# A helical minibinder against a Bacteroidota LptE family protein

The starting design is an 81-residue helical minibinder that sits against the C-terminal helix and tail of its target, an LptE family protein from Bacteroidota. All structures and binding outcomes here come from prediction, and none has been measured.

Target: MRKLLYTLVFAPLLFLSGCTGGYSFTGGDIGNAKTISVAIFPNYAEYVNPQLSQTFTEQLRQIFVQQTSLSMISSGGDLHFEGSIVGYSISAKAATTTETTSQNRLTISVNVIFTNNLDPDKSFEQVFSRFRDFPADQDFSSVEAALVEQINQELAENIFNRALVNW

Starting binder: RRRERRRWRRLRRIKDELFEGFPSVGTEVVREMKRRGVPPDVESVAEIMIEVIERAAPEADPEEARKLEEFLRELEEIAAE

Computed backbone of the complex, before any changes:
Amino acid sequence: MRKLLYTLVFAPLLFLSGCTGGYSFTGGDIGNAKTISVAIFPNYAEYVNPQLSQTFTEQLRQIFVQQTSLSMISSGGDLHFEGSIVGYSISAKAATTTETTSQNRLTISVNVIFTNNLDPDKSFEQVFSRFRDFPADQDFSSVEAALVEQINQELAENIFNRALVNW
Amino acid sequence: RRRERRRWRRLRRIKDELFEGFPSVGTEVVREMKRRGVPPDVESVAEIMIEVIERAAPEADPEEARKLEEFLRELEEIAAE
């Protein structure tokens, strides 16, 4: 008699839990995640930009705060990002017939380890790379901050799309 | 139905290529889909992608604009099927 009563009490609770699912095709899917944590990404690239670890990590945190309802916590989030900056380099790019001035290319590469603690199959480890071209006759130190900001924005967007756009 | 499954496969391939090459377009597509509450069909998703690309292409450089227009043609074909 008491065992049957416990079964009847627990059955309605299971039904209530099962009714929280609705179809949502919003292009970005956090599922049932409520929290996110983004560890500091150390800069292991040979060229040292002393601000890069902080500015990249903050940009990555901001895209999730601005684009999702997730609450940022220091560690152990339902979604967790960690990794490192593994490349920061300038390479020459030859002039084309439509560009008479030679270009340089700043490339930033980040290794990202994404853990989805609620759906482990969506977890990944992947290197992301983005770049910006700038005129070779332009002083790099005068444009570095703007280029890095643009590249960090696109890296954060790539990472966001890879982690949450699963359709 | 095999036709609808093929249309989704093409759409996903276009999405992967577009979002990889044009991350800001990808983020805007996701934002618009969330804002509008898009139904889960090929036509609705393709239409939002078309609208976002059409807003982005005039401000892109000529090479990027050409790539975006190629995506537009493919998306329009998928939506018309």
């Amino acid at each position: 008699m008491r065992k049957l009563l416990y079964t009847l009490v627990f059955a309605p609770l299971l039904f209530l839990s099962g009714c929280t699912g609705g179809y949502s095709f919003t292009g970005g899917d956090i599922g049932n995640a409520k929290t996110i944590s983004v560890a500091i990404f150390p800069n292991y690239a040979e060229y040292v930009n002393p601000q890069l670890s902080q500015t990249f990590t903050e940009q990555l945190r901001q895209i999730f705060v601005q684009q999702t309802s997730l609450s940022m916590i220091s560690s152990g989030g339902d979604l967790h990002f960690e990794g490192s900056i593994v490349g920061y380099s300038i390479s020459a790019k030859a002039a084309t017939t439509t560009e008479t001035t030679s270009q340089n290319r700043l490339t930033i590469s980040v290794n990202v380890i994404f853990t989805n603690n609620l759906d482990p199959d969506k977890s990944f480890e992947q290197v992301f790379s983005r770049f910006r071209d700038f005129p070779a006759d332009q002083d790099f130190s005068s444009v570095e901050a703007a280029l890095v900001e643009q590249i960090n924005q696109e890296l954060a967007e790539n990472i966001f799309n890879r982690a949450l756009v699963n359709w | 139905r095999r036709r609808e499954r093929r249309r989704w496969r093409r759409l996903r391939r276009i999405k992967d290529e577009l979002f990889e090459g044009f991350p800001s377009v990808g983020t805007e597509v996701v934002r618009e889909m969330k804002r509008r509450g898009v139904p889960p069909d090929v036509e609705s998703v393709a239409e939002i992608m078309i609208e976002v690309i059409e807003r982005a292409a005039p401000e892109a450089d000529p090479e990027e604009a050409r790539k975006l227009e190629e995506f537009l043609r493919e998306l329009e074909e998928i939506a018309a099927e």

From the binder's first helix, R12 and K15 meet the target's last residue, W167, while F19 lies against target N161 and V165. In the second helix, P23, S24 and T27 gather around target E157. The binder's W8, P40 and V45 touch F25, in a loop near the target's N-terminus.

## Helices 1 and 2 along the target's C-terminal end

The first mutant combines P23N, G26Q, M33Q and K34G. Binder P23 rests against target R130, E154, E157 and N158, and G26 grazes N161. M33 touches target T26 and W167, and K34 hydrogen-bonds to the backbone of Q67. The mutant is predicted to bind more weakly than the start. It has no reliable placement on the target, and no single substitution can be blamed.

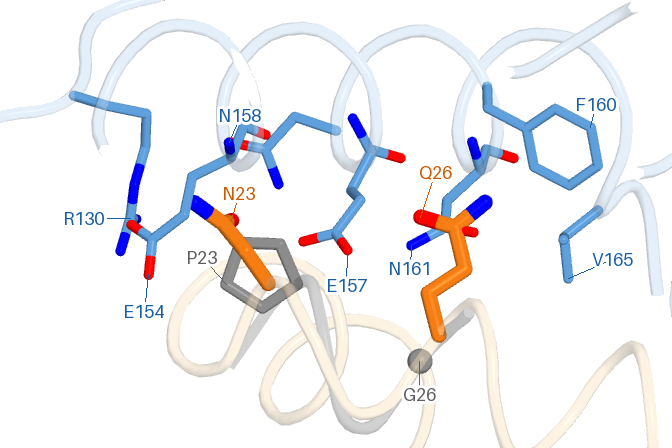
P23N and G26Q overlaid on the earlier pose near target R130, E157 and N161, with old side chains gray, new ones orange and target residues blue. Only one of the repeated predictions is pictured each time, with dashes for its possible hydrogen bonds; the text counts only contacts that most of the models share.

F19T replaces the ring lying against target N161 and V165, in a residue whose backbone hydrogen-bonds to N158. Predicted binding is weaker, and the pose becomes uncertain. Threonine probably covers too little of the valine, and its branched side chain is less suited to a helix.

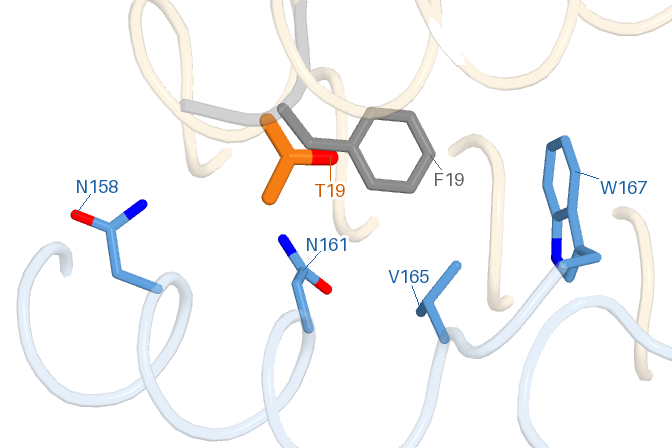
F19T overlaid on the earlier pose, with target N158, N161, V165 and W167.

P23A removes the ring nestled among target R130, E154, E157 and N158. This mutant is predicted to bind much more weakly, with no dependable pose. Proline may supply both a compact contact surface and a rigid start to helix 2.

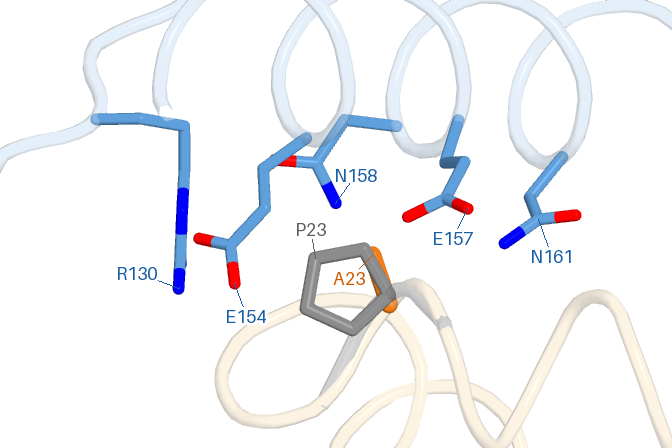
P23A overlaid on the earlier pose, with target R130, E154, E157 and N158.

M33T changes the methionine that reaches target T26 and W167. The predicted loss of binding is large, and the binder's position is unresolved. A short, branched side chain may fail to span the gap to the target or may unsettle the helix.

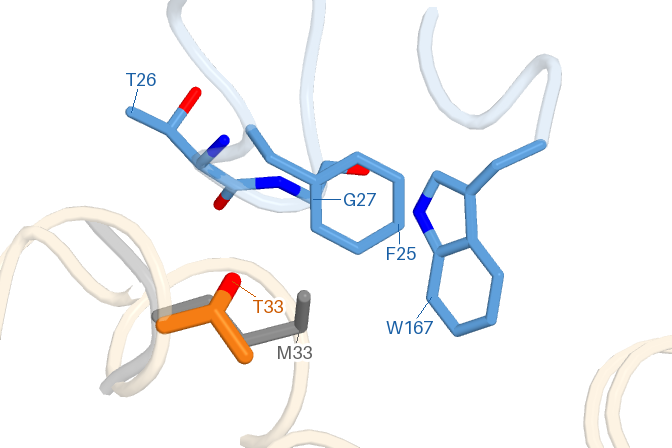
M33T overlaid on the earlier pose, with target T26 and W167.

Next come K15R, F19K and M33K together. Binder K15 touches target V165 and W167 and hydrogen-bonds to the latter's backbone, F19 covers N161 and V165, and M33 meets T26 and W167. The combination is predicted to bind far more weakly and lacks a convincing pose. Putting lysines against partly nonpolar surface could be costly, but the three effects cannot be separated.

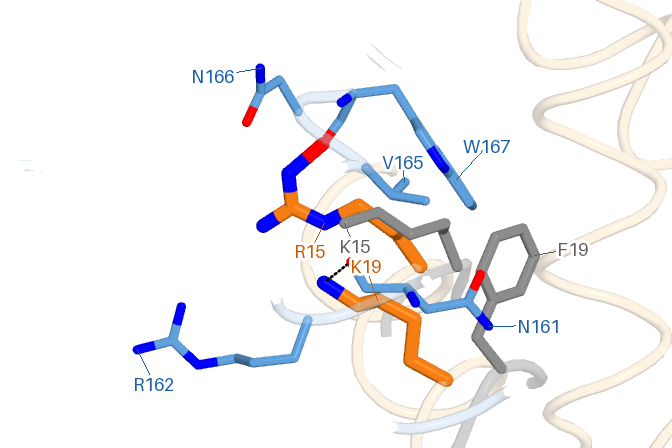
F19K and K15R beside target N161, V165 and W167.

P23L puts a larger hydrophobic residue at the proline's site against target R130, E154, E157 and N158. It is predicted to bind more weakly, again without a settled pose. Since alanine and leucine both lose ground, proline's shape or backbone constraint probably matters more than bulk.

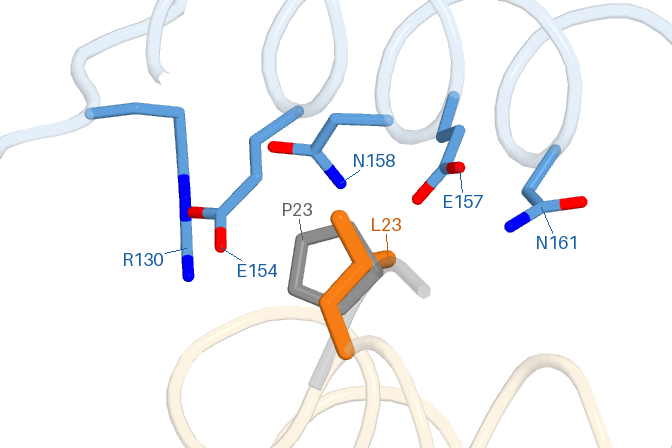
P23L among target R130, E154, E157 and N158.

## The flanks of the site, at target R130 and W167

V30L enlarges a binder residue that touches target G27. Predicted binding is essentially unchanged, so the start remains the best design so far. Leucine now reaches target V165 and W167, and binder F19 also meets W167. Extra nonpolar contact apparently does not guarantee a gain.

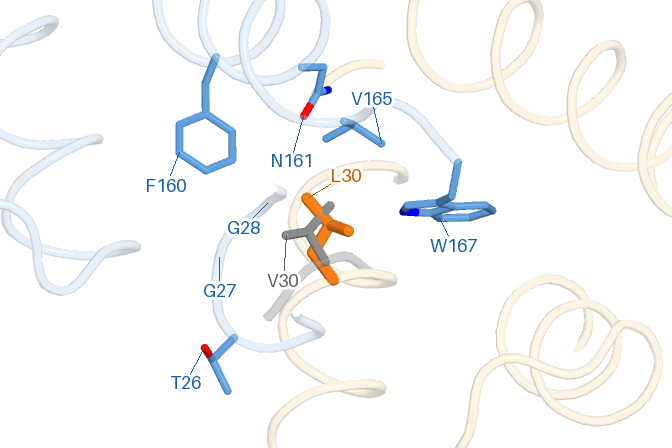
V30L with target G27, V165 and W167.

G21A adds a methyl group where the binder only brushes target R130. The mutant is predicted to bind more weakly and cannot be placed with confidence. So faint a contact does not explain this, though glycine may allow a backbone shape needed between the first two helices.

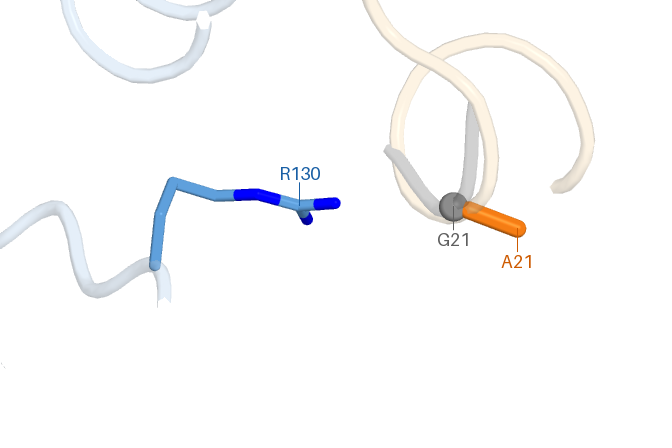
G21A beside target R130.

K15R, now alone, replaces the lysine that touches target V165 and W167 and bonds to the W167 backbone. It is predicted to bind much more tightly and becomes the best design so far. Arginine keeps the hydrogen bond and the contact with W167, though not with V165. Binder F19 and V29 now meet W167 as M33 leaves it, and R31 reaches target Q67. The flat guanidinium group, with its several hydrogen-bond donors, plausibly holds the target's terminus better than lysine can. The earlier triple mutant's loss therefore probably came from F19K, M33K or both.

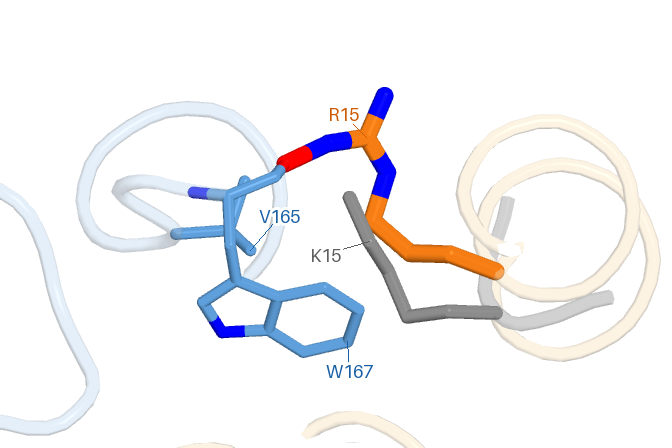
K15R with target V165 and W167.

R12M, R15K, P23A and P39R are made together on this new background. Binder R12 and R15 both contact target W167, and P39 touches Y23. P23 retains its neighbors and also hydrogen-bonds through its backbone to target N161. The mutant is predicted to bind far more weakly, with no trustworthy pose. Losing the arginine at 15 and the proline at 23 could account for this, leaving the other two substitutions hard to judge.

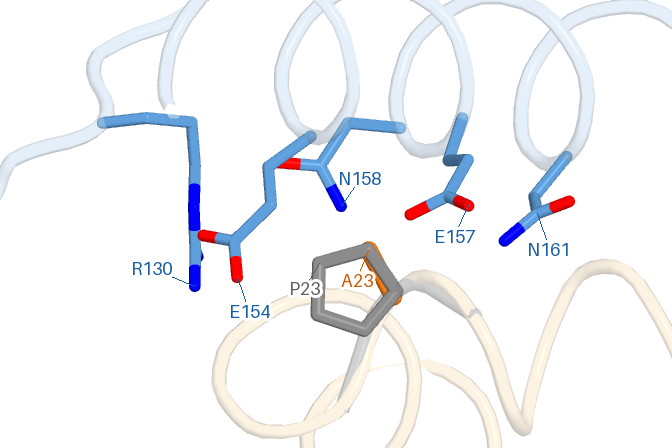
P23A overlaid on the earlier pose, with target R130, E154, E157, N158 and N161.

## Helix 2 against target Q67, F160 and N161

The next mutant carries T27V, P40T and P62G. In the best design so far, binder T27 touches target Q67 and F160 and bonds to N161 through both side chain and backbone. P40 skims target W167, and P62 has no consistent contact. The trio is predicted to bind more tightly and is carried forward.

V27 gives up the side-chain hydrogen bond, keeps the other contacts and adds target E157. Binder V30, M33 and V38 gain contact with W167 while M49 loses it, and neither T40 nor G62 steadily touches the target. Valine may suit the F160 ring better than threonine does, although its contribution is not isolated.

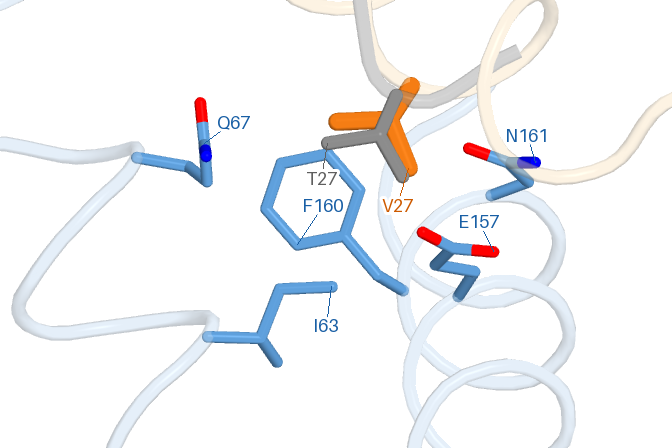
T27V with target I63, Q67, E157, F160 and N161.

R15K, V27T, V45I and E47R follow. Binder R15 holds target V165 and W167, V27 lies against Q67, E157 and F160, V45 touches W167, and E47 has no regular partner. Predicted binding falls sharply, and no clear pose emerges. Undoing the earlier substitutions at 15 and 27 is the likeliest cause, so this says little about 45 or 47.

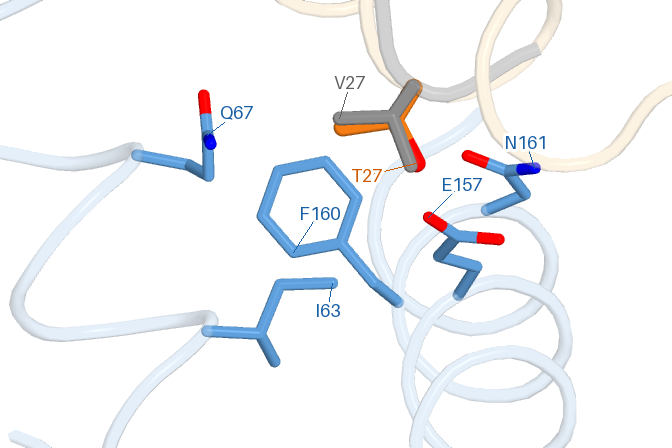
V27T overlaid on the earlier pose, with target Q67, E157, F160 and N161.

G26Y, V30L and K34N all lie along helix 2. Binder G26 is just within reach of target N161, V30 now sits among F160, N161, L164 and W167, and K34 touches L164 and bonds to its backbone. This mutant is predicted to bind much more weakly, and its placement is doubtful. Tyrosine may not fit where glycine passes close to the target, but the other substitutions could contribute, since V30L was neutral only in an earlier setting.

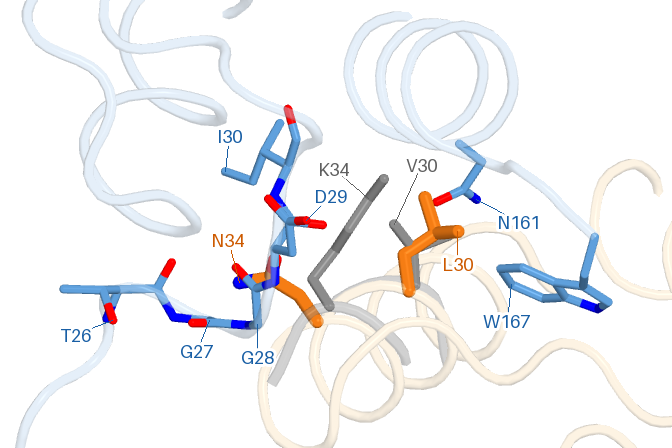
V30L and K34N overlaid on the earlier pose, with target I30, N161 and W167.

R15P, V27P and K34P replace the binder residues that hydrogen-bond to target W167, N161 and L164, respectively. Far weaker binding is predicted, with no credible pose. Prolines inside helices break backbone hydrogen bonding, so the fold probably suffers along with the contacts.

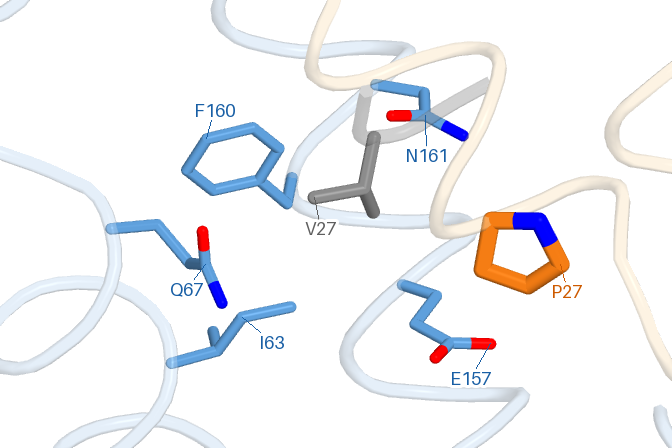
V27P overlaid on the earlier pose, with target Q67, E157, F160 and N161.

## The target's tail and N-terminal loop

Another mutant combines R15K, F19M and R36G. Binder R15 and F19 both touch target V165 and W167, F19 also meets N161, and R36 makes no lasting contact. It is predicted to bind much more weakly and finds no well-defined position. Giving up both the guanidinium and the aromatic ring plausibly loosens the hold on the target's tail, and glycine could also destabilize helix 2.

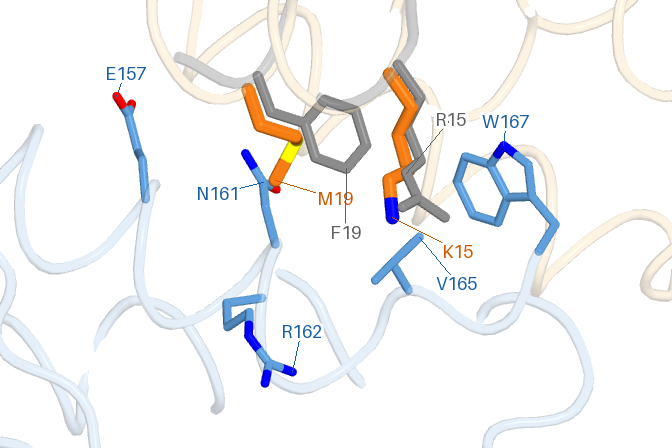
F19M and R15K overlaid on the earlier pose, with target N161, V165 and W167.

M33E, K34L, R35A and V45I come next. Binder M33 and V45 touch target W167, K34 bonds to the L164 backbone, and R35 has no steady partner. The set is predicted to bind more tightly and becomes the best design so far.

E33 touches and hydrogen-bonds to target W167, despite lying near the like charge of D29. Unlike threonine, glutamate is unbranched near the backbone and keeps much of methionine's reach. L34 finds a nonpolar partner in target I30, I45 stays against W167, and A35 remains off the interface. Binder L11 joins the contacts with W167 as F19 and V29 leave, and R15 loses V165. Binder R36 meets target Y23, and V38 pairs its backbone with that of S24. A closer hold on the target's N-terminal loop may explain the gain, which belongs to the four substitutions jointly.

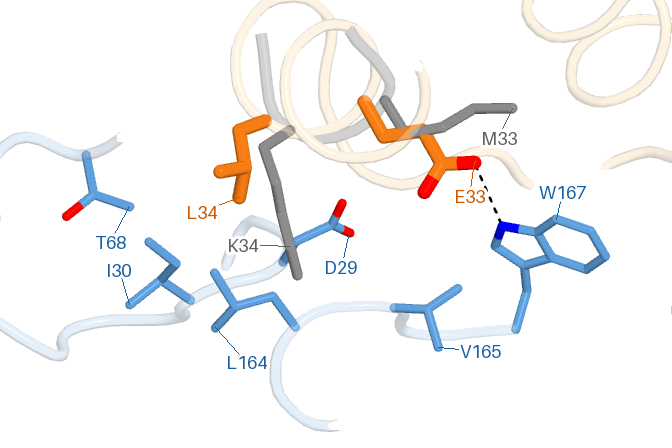
K34L and M33E with target D29, I30, L164 and W167, the old binder overlaid on the new pose.

V38F enlarges the binder loop residue that pairs with target S24 and touches G28, D29 and N166. Predicted binding weakens. The ring lies against target V165, N166 and W167, but the backbone bond to S24 is gone. Binder R36 and S44 also lose target Y23, and P23 loses N158. The bulkier side chain seems to displace the target's N-terminal loop.

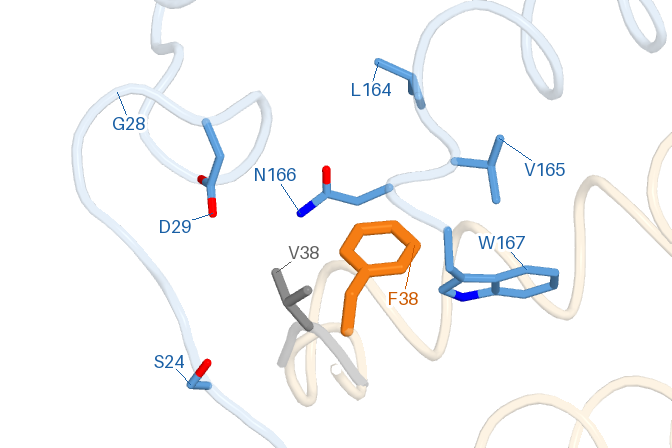
V38F with target S24, G28, D29, V165, N166 and W167.

R12N, L34F and I48P alter the binder residues touching target W167, I30 and Y23, respectively. The mutant is predicted to bind far more weakly, and its pose is unreliable. A proline within helix 3 is a strong suspect, though shortening residue 12 or enlarging 34 may also hurt.

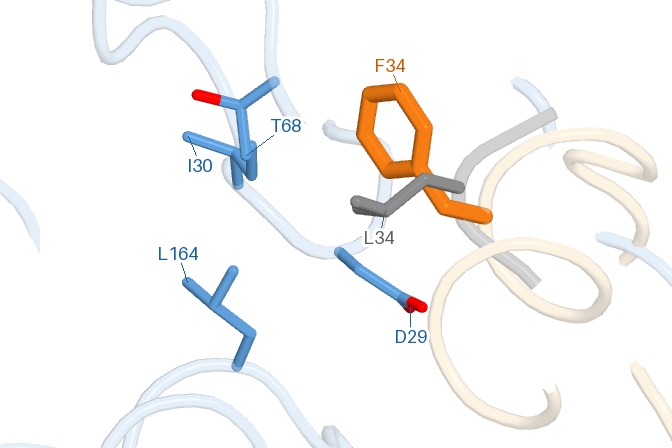
L34F overlaid on the earlier pose, with target D29, I30, T68 and L164.

## The final interface

The best design overall carries K15R, T27V, M33E, K34L, R35A, P40T, V45I and P62G. It is predicted to bind much more tightly than the start, with a confidently modelled interface.

Final binder: RRRERRRWRRLRRIRDELFEGFPSVGVEVVREELARGVPTDVESIAEIMIEVIERAAPEADGEEARKLEEFLRELEEIAAE

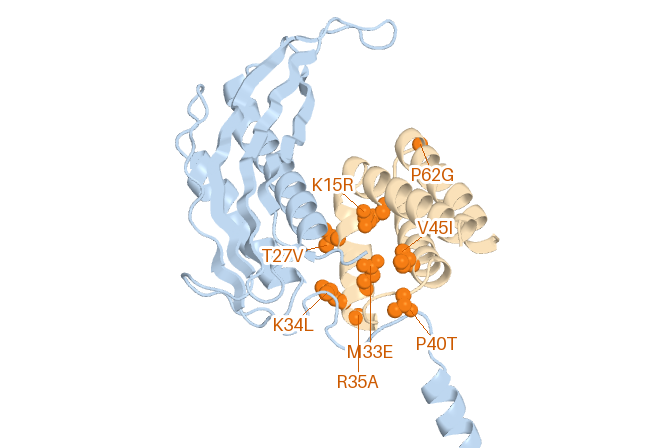
The final complex, with the target pale blue, the binder pale orange and side chains that differ from the start as orange spheres.

The predictions favor a binder that surrounds target W167. Arginine at binder position 15, bonded to the W167 backbone, is the clearest single gain. Binder W8, L11, R12, E33, I45 and M49 complete the enclosure, and position 33 appears to need a side chain with reach.

Along the target's C-terminal helix, the models favor phenylalanine at binder position 19 and proline at 23, with glycine preserved at 21. Valines at 27 and 30 cover target F160, while binder E20 forms a salt bridge with target R130 and R31 bonds to Q67. At the target's N-terminal loop, they favor a compact valine at binder position 38, paired with S24. Binder T40 now bonds to target G22, and L34 lies against I30. V27, E33, L34, T40 and I45 have support only as parts of combinations.

The predictions argue against returning to lysine at 15, replacing P23, using threonine at 19 or 33, and putting a bulky ring at 38. Prolines within the helices also look best avoided, although they appear only alongside other substitutions.